The target is an archaeal ribosomal subunit interface protein, or possibly one domain of it. Its binding site is mostly helical and mixes hydrophobic side chains with charged ones.

Target sequence: MAETIKLGGNIELIGFSELDGGSMIILKKIVGSYARKFSDSLKDFENLVLELTGQGNELEINAKLIVGGKETPANAKDKNLFVALDTTLKKLEKEIK

Starting minibinder, 82 residues: SNLELVRKRLDELKRKVMELTDDVNILAFIDGAQEVVKIAIENGESLSQKFLNNIHYGLVFVMEKYGGYFEEAFRKLKEAMQ

Predicted structure:
Amino acid sequence: MAETIKLGGNIELIGFSELDGGSMIILKKIVGSYARKFSDSLKDFENLVLELTGQGNELEINAKLIVGGKETPANAKDKNLFVALDTTLKKLEKEIK
Amino acid sequence: SNLELVRKRLDELKRKVMELTDDVNILAFIDGAQEVVKIAIENGESLSQKFLNNIHYGLVFVMEKYGGYFEEAFRKLKEAMQ
Repeated sequence: MAETIKLGGNIELIGFSELDGGSMIILKKIVGSYARKFSDSLKDFENLVLELTGQGNELEINAKLIVGGKETPANAKDKNLFVALDTTLKKLEKEIK
Repeated sequence: SNLELVRKRLDELKRKVMELTDDVNILAFIDGAQEVVKIAIENGESLSQKFLNNIHYGLVFVMEKYGGYFEEAFRKLKEAMQ
């Protein structure tokens, strides 16, 4: 069962508990910046949920943005965590514009 | 130390990136890398090779998107991290 880490700003991280501390610091900065951007630009921003799955050299980020009760999903795969994260979050931005 | 040089090169890279883009992902990535290096300096610790590889690979992604505009700053950072 993947653990859920709850951050401030209505962010949930699922499956990230085994990241090294350095990668977690960077991830929190990126996700926090996006959550702030969503909160500032979207009237009914409720939650940003990210799930890390996959193994070895293929990681997948599955994301869900909740605004006014409506869920918008996005995902991306890459061998680099931060590339997968970047792609996924930018897909969310495109979906809500 | 080498970490102090890495910190300096990250600061230089951030300044150049900010001249060209407001990309949240890139700027937050660099902010996070700066924080990790700051913590390592304060604690007298080295950075893990896994973390250095992740920084390097993520910065390559940035360079591919923006071409050679950041090339010199990026090269200096890579040298400092080795």

One part of the site runs from target D20 to K37 and includes I25, I26, K29, I30 and Y34. The other runs from target N80 to K90 and includes F82, V83 and D86. The binder faces them with helices 2 and 3 and the loop before helix 2. All structures are computed, and every verdict on binding comes from a prediction, not a measurement. Each design makes a replacement in the template, the best binder so far, and is compared with it.

## Design 1: F51T

Binder F51, in helix 3, rests against target G22 and I26. With threonine there, predicted affinity is essentially unchanged, and the template stays. T51 gives up that packing for a hydrogen bond to target D20, which may offset the loss. Binder Y57 also loses contact with target K79.

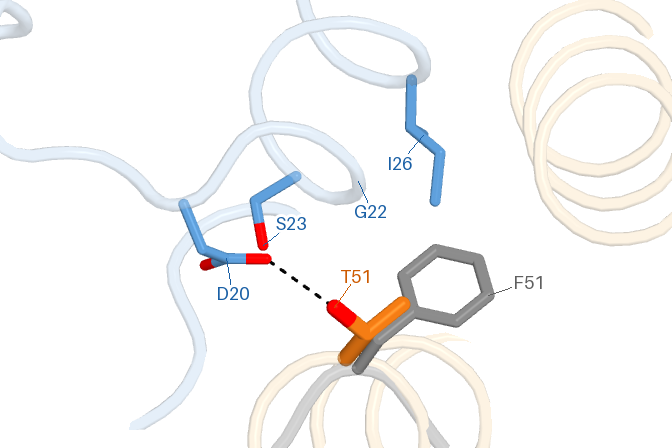
F51T, with the old side chain in gray, the new one in orange, and target D20, G22, S23 and I26 in blue. These views use one predicted model apiece and draw its polar contacts as dashes; the text follows the consensus of the predictions, so the two can differ.

## Design 2: G32L

Binder G32, in helix 2, only grazes target I25, I26 and K29. The leucine variant underperforms badly in silico and is set aside. It cannot be placed reliably on the target, probably because the helices approach too closely here to admit a large side chain.

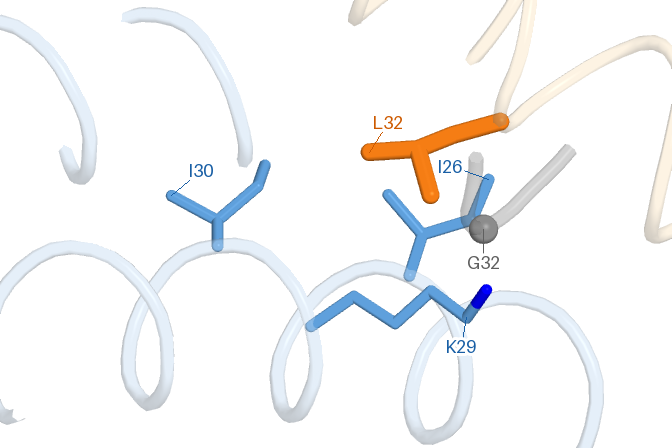
G32L with target I26, K29 and I30.

## Design 3: E35K

This replacement reverses the charge of binder E35, which lies against target I25 from helix 2. Predicted affinity decreases, so glutamate stays. No dependable binding arrangement emerges; repulsion from nearby target K29 is a plausible cause.

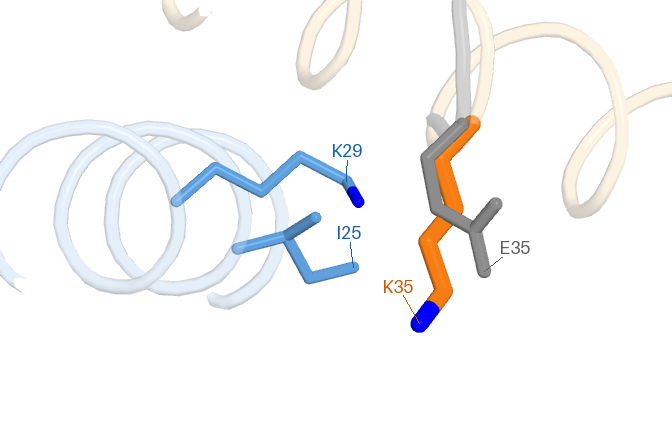
E35K with target I25 and K29.

## Design 4: K50H

Binder K50, in helix 3, makes marginal contact with target D20. Histidine performs about as well in silico and is not adopted. It sits against D20 and hydrogen-bonds to it, but a bond at the rim may gain little over bonding to water.

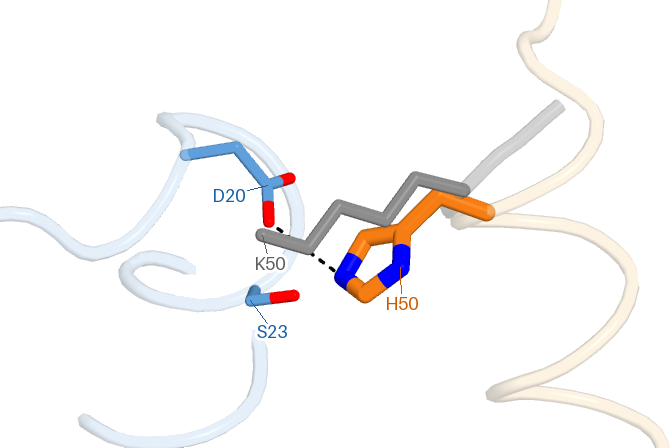
K50H beside target D20 and S23.

## Design 5: K50D

The same binder lysine, just within reach of target D20, becomes aspartate. Predicted affinity holds level, and the template keeps K50. D50 puts a negative charge near D20, and binder F51 loses contact with target G22. Tolerance of either charge suggests that position 50 contributes little.

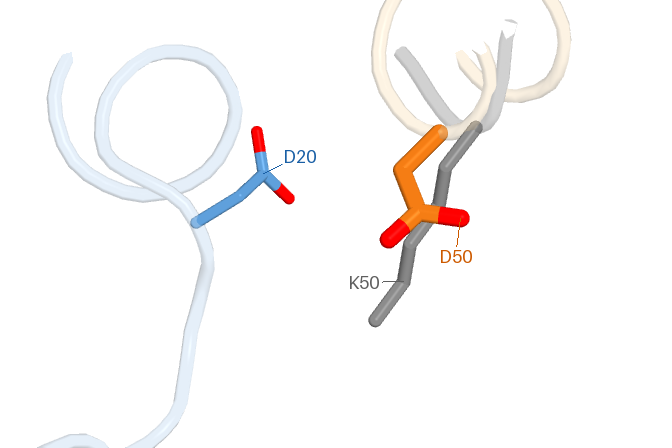
K50D beside target D20.

## Design 6: N25F

Binder N25, early in helix 2, touches target Y34 and D86 and hydrogen-bonds to the latter. Phenylalanine makes a far better predicted binder, which becomes the template. The hydrogen bond is gone, but the ring keeps both neighbors and also reaches target I30, F82 and L85. It likely fills a hydrophobic pocket between the target helices that the small, polar asparagine leaves open.

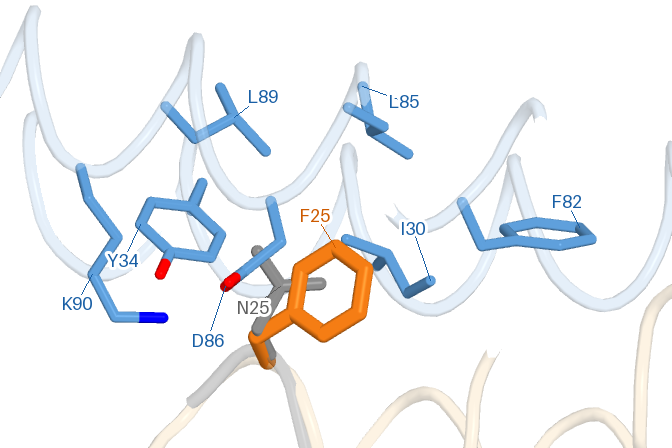
N25F among target I30, Y34, F82, L85, D86, L89 and K90.

## Design 7: F29Y

Binder F29, a helical turn beyond F25, contacts target I26, I30 and F82. Tyrosine leaves predicted affinity about where it is and is not carried forward. Its ring meets the same residues, so the hydroxyl appears tolerated, although binder F51 loses contact with target I26.

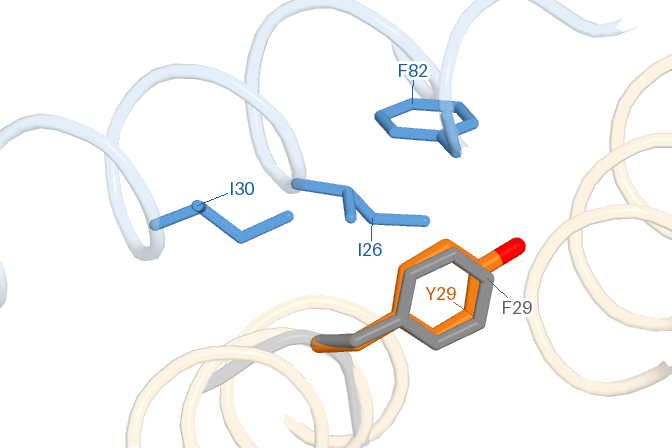
F29Y with target I26, I30 and F82.

## Design 8: F29D

Aspartate replaces the binder ring that lies against target I26, I30 and F82. Predicted affinity decreases sharply, and the template stands. The model finds no reliable placement, consistent with the cost of removing hydrophobic surface and burying a charge among nonpolar residues.

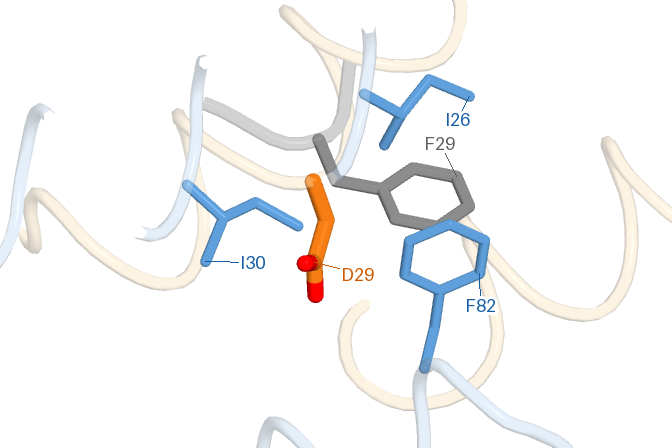
F29D laid onto the template's pose, with target I26, I30 and F82.

## Design 9: F29P

Binder F29, with its contacts to target I26, I30 and F82, now becomes proline. This much poorer predicted binder is dropped. P29 retains only I30, and contacts shift elsewhere: binder V36 and F51 lose some packing, while binder N54 and Y57 gain some. Proline lacks a backbone amide hydrogen and may distort helix 2 as well as leave F82 less covered.

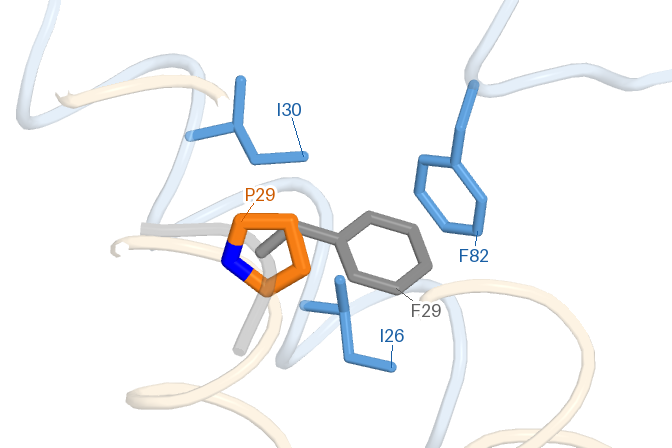
F29P with target I26, I30 and F82.

## Design 10: D23W

Binder D23, in the loop, forms a salt bridge with target K90 while lying near the like-charged target D86. Tryptophan underperforms by a wide margin in silico, so aspartate remains. W23 finds no lasting partner, binder F25 loses target Y34 and L85, and binder F61 loses target D86. The salt bridge may help seat this end of the interface, and the added bulk may disturb it further.

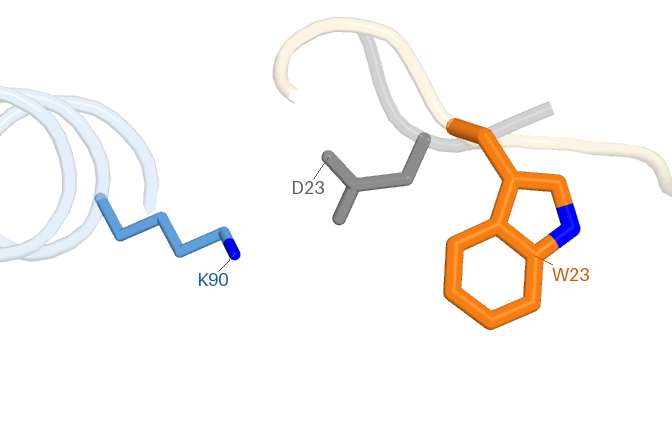
D23W near target K90.

## Design 11: V36N

Binder V36, in helix 2, sits against target G22 and I25. Asparagine gives a comparable predicted binder, leaving the template as it is. N36 keeps both contacts and hydrogen-bonds to the G22 backbone, perhaps just repaying the cost of taking its amide out of water.

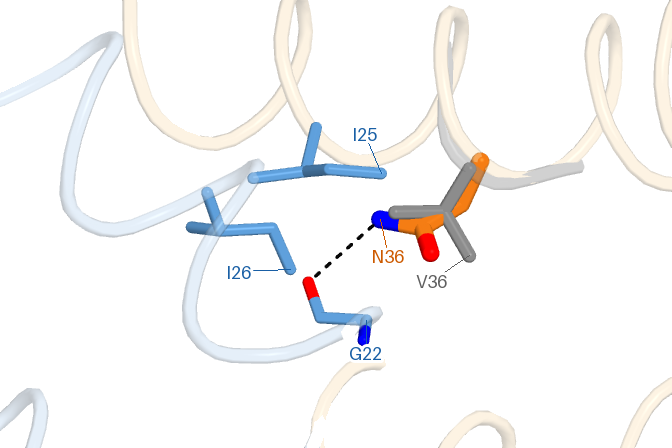
V36N with target G22, I25 and I26.

## Design 12: I39F

Farther along helix 2, binder I39 brushes target I25. Phenylalanine makes no appreciable difference in silico and is not kept. The ring forms no consistent target contact, suggesting that this position lies beyond the useful interface.

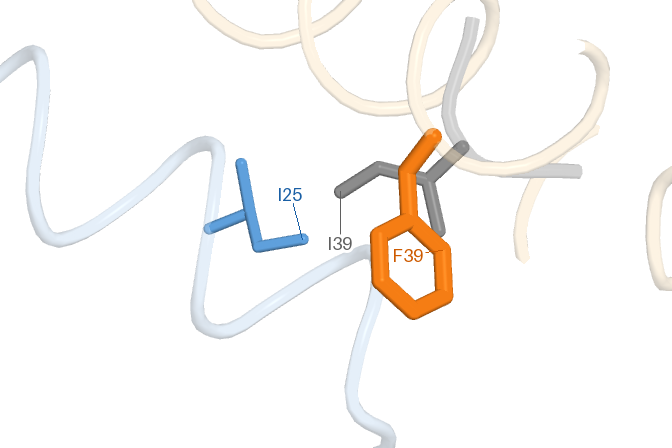
I39F near target I25.

## Design 13: F29L

Leucine takes the place of binder F29, which contacts target I26, I30 and F82. The design outperforms the template in silico and succeeds it. L29 touches only I30 and F82, but binder F25 now reaches target L89, binder I55 meets target F82, and binder V62 meets target D86. Binder D23 is no longer close to D86, while binder N54 loses its hydrogen bond to target S23. A smaller hydrophobic side chain may let the surrounding helices settle more snugly.

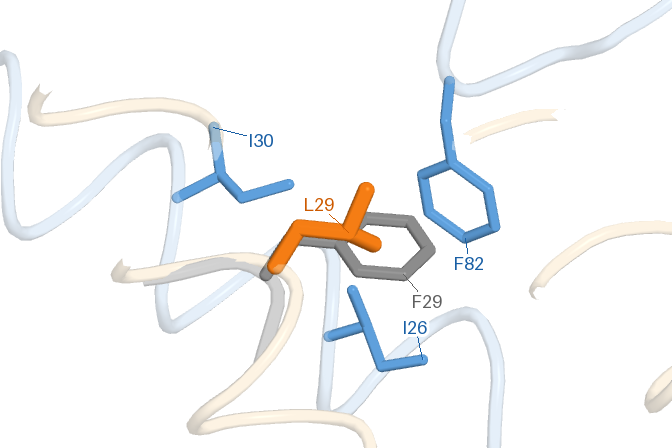
F29L with target I26, I30 and F82.

## Design 14: L29I

Binder L29, touching target I30 and F82, becomes its isomer isoleucine. Predicted affinity decreases steeply, so leucine stays. I29 keeps I30 but loses F82, and binder V62 parts from target D86. Branching next to the backbone probably gives the wrong shape to reach F82, a contact that proline also loses and that phenylalanine, tyrosine and leucine all make.

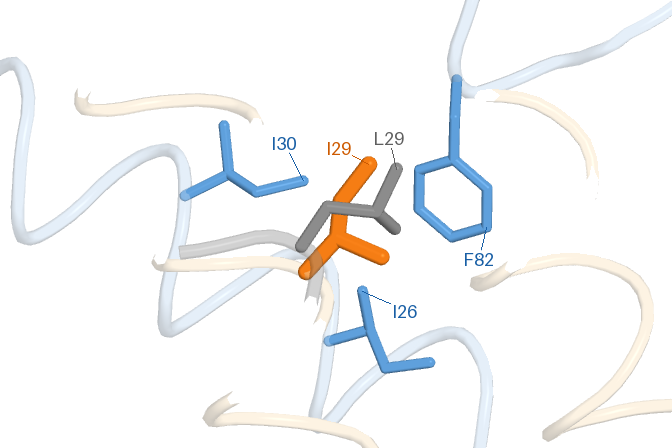
L29I with target I26, I30 and F82.

## Design 15: G32F

Binder G32, in light contact with target I25, I26 and K29, becomes phenylalanine. The result is a far poorer predicted binder, and glycine is retained. As with leucine here, no trustworthy complex forms in the model, again suggesting too little room.

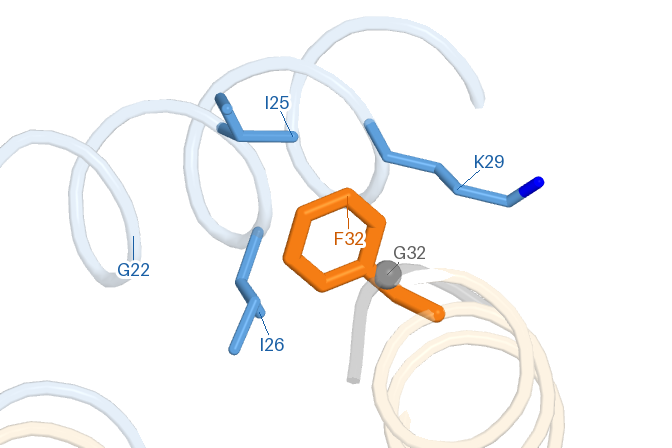
G32F with target G22, I25, I26 and K29.

## Design 16: F61K

Binder F61, in helix 3, leans on target V83. With lysine, predicted affinity increases greatly, and this design becomes the template. K61 still touches V83. Binder Y57 gains target N80, binder L29 loses target I30, and binder D23 is again near target D86. These contacts do not explain so large a gain. A positive charge in the neighborhood of D86 may help, though no salt bridge to it appears.

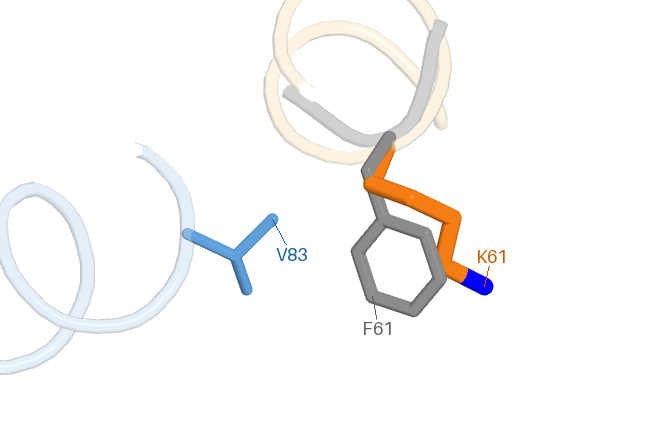
F61K beside target V83.

## Design 17: D23M

Methionine replaces binder D23, which pairs with target K90 and lies close to target D86. The design underperforms in silico and is discarded. M23 makes no stable target contact; binder V36 loses target I26, while binder Y57 gains target V83. As with tryptophan, losing the salt bridge seems to outweigh any relief from repulsion.

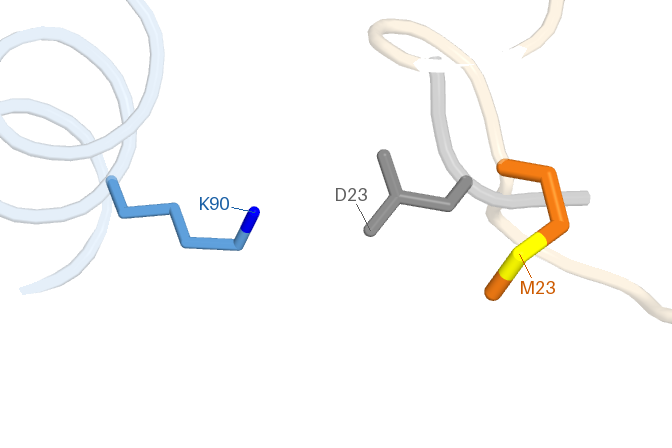
D23M near target K90.

## Design 18: A33I

Binder A33, in helix 2, skims target I26. Isoleucine roughly matches the template in silico, so alanine stays. I33 settles against I26, binder L29 regains target I30, and binder N54 hydrogen-bonds to target N80. However, binder I55 loses target I26 and F82, so the added bulk may merely redistribute the packing.

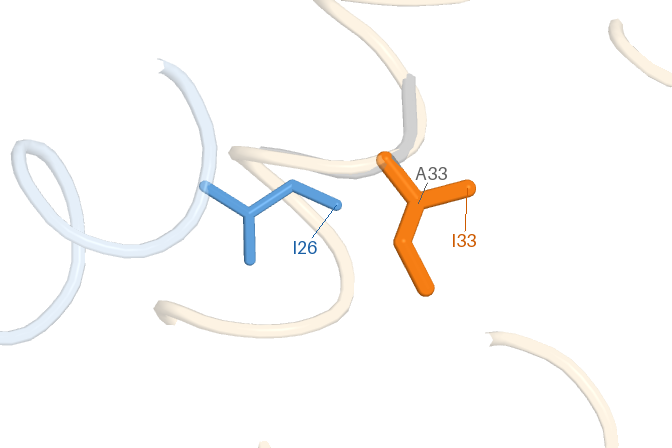
A33I beside target I26.

## The final design

The best of the series is design 16, carrying N25F+F29L+F61K. It is a far better predicted binder than the start, and its interface is modelled with confidence.

Final sequence: SNLELVRKRLDELKRKVMELTDDVFILALIDGAQEVVKIAIENGESLSQKFLNNIHYGLVKVMEKYGGYFEEAFRKLKEAMQ

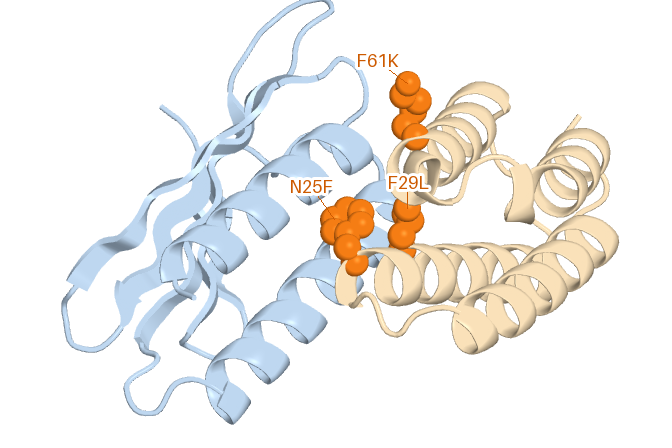
The final complex, with the target in pale blue, the binder in pale orange, and the N25F+F29L+F61K side chains as orange spheres.

## What the target wants

The predictions favor a hydrophobic center on binder helix 2. Phenylalanine suits position 25, where it spans target I30, Y34, F82, L85 and L89. Binder position 29 needs a hydrophobic side chain that reaches target F82: leucine does best, aromatic rings are tolerated, and isoleucine, proline and aspartate fare very poorly. Binder position 32 is best left as glycine, since both bulky replacements are heavily penalized.

Around that center, the predictions favor charged residues. In the final model, binder D23 pairs with target K90 and binder E35 with target K29, so avoid large nonpolar residues at 23 and a charge reversal at 35. Lysine is strongly preferred to phenylalanine at binder position 61, for uncertain reasons. Binder positions 33, 36, 39, 50 and 51 tolerate the replacements tried, and new hydrogen bonds from 36, 50 or 51 bring no clear gain in predicted affinity.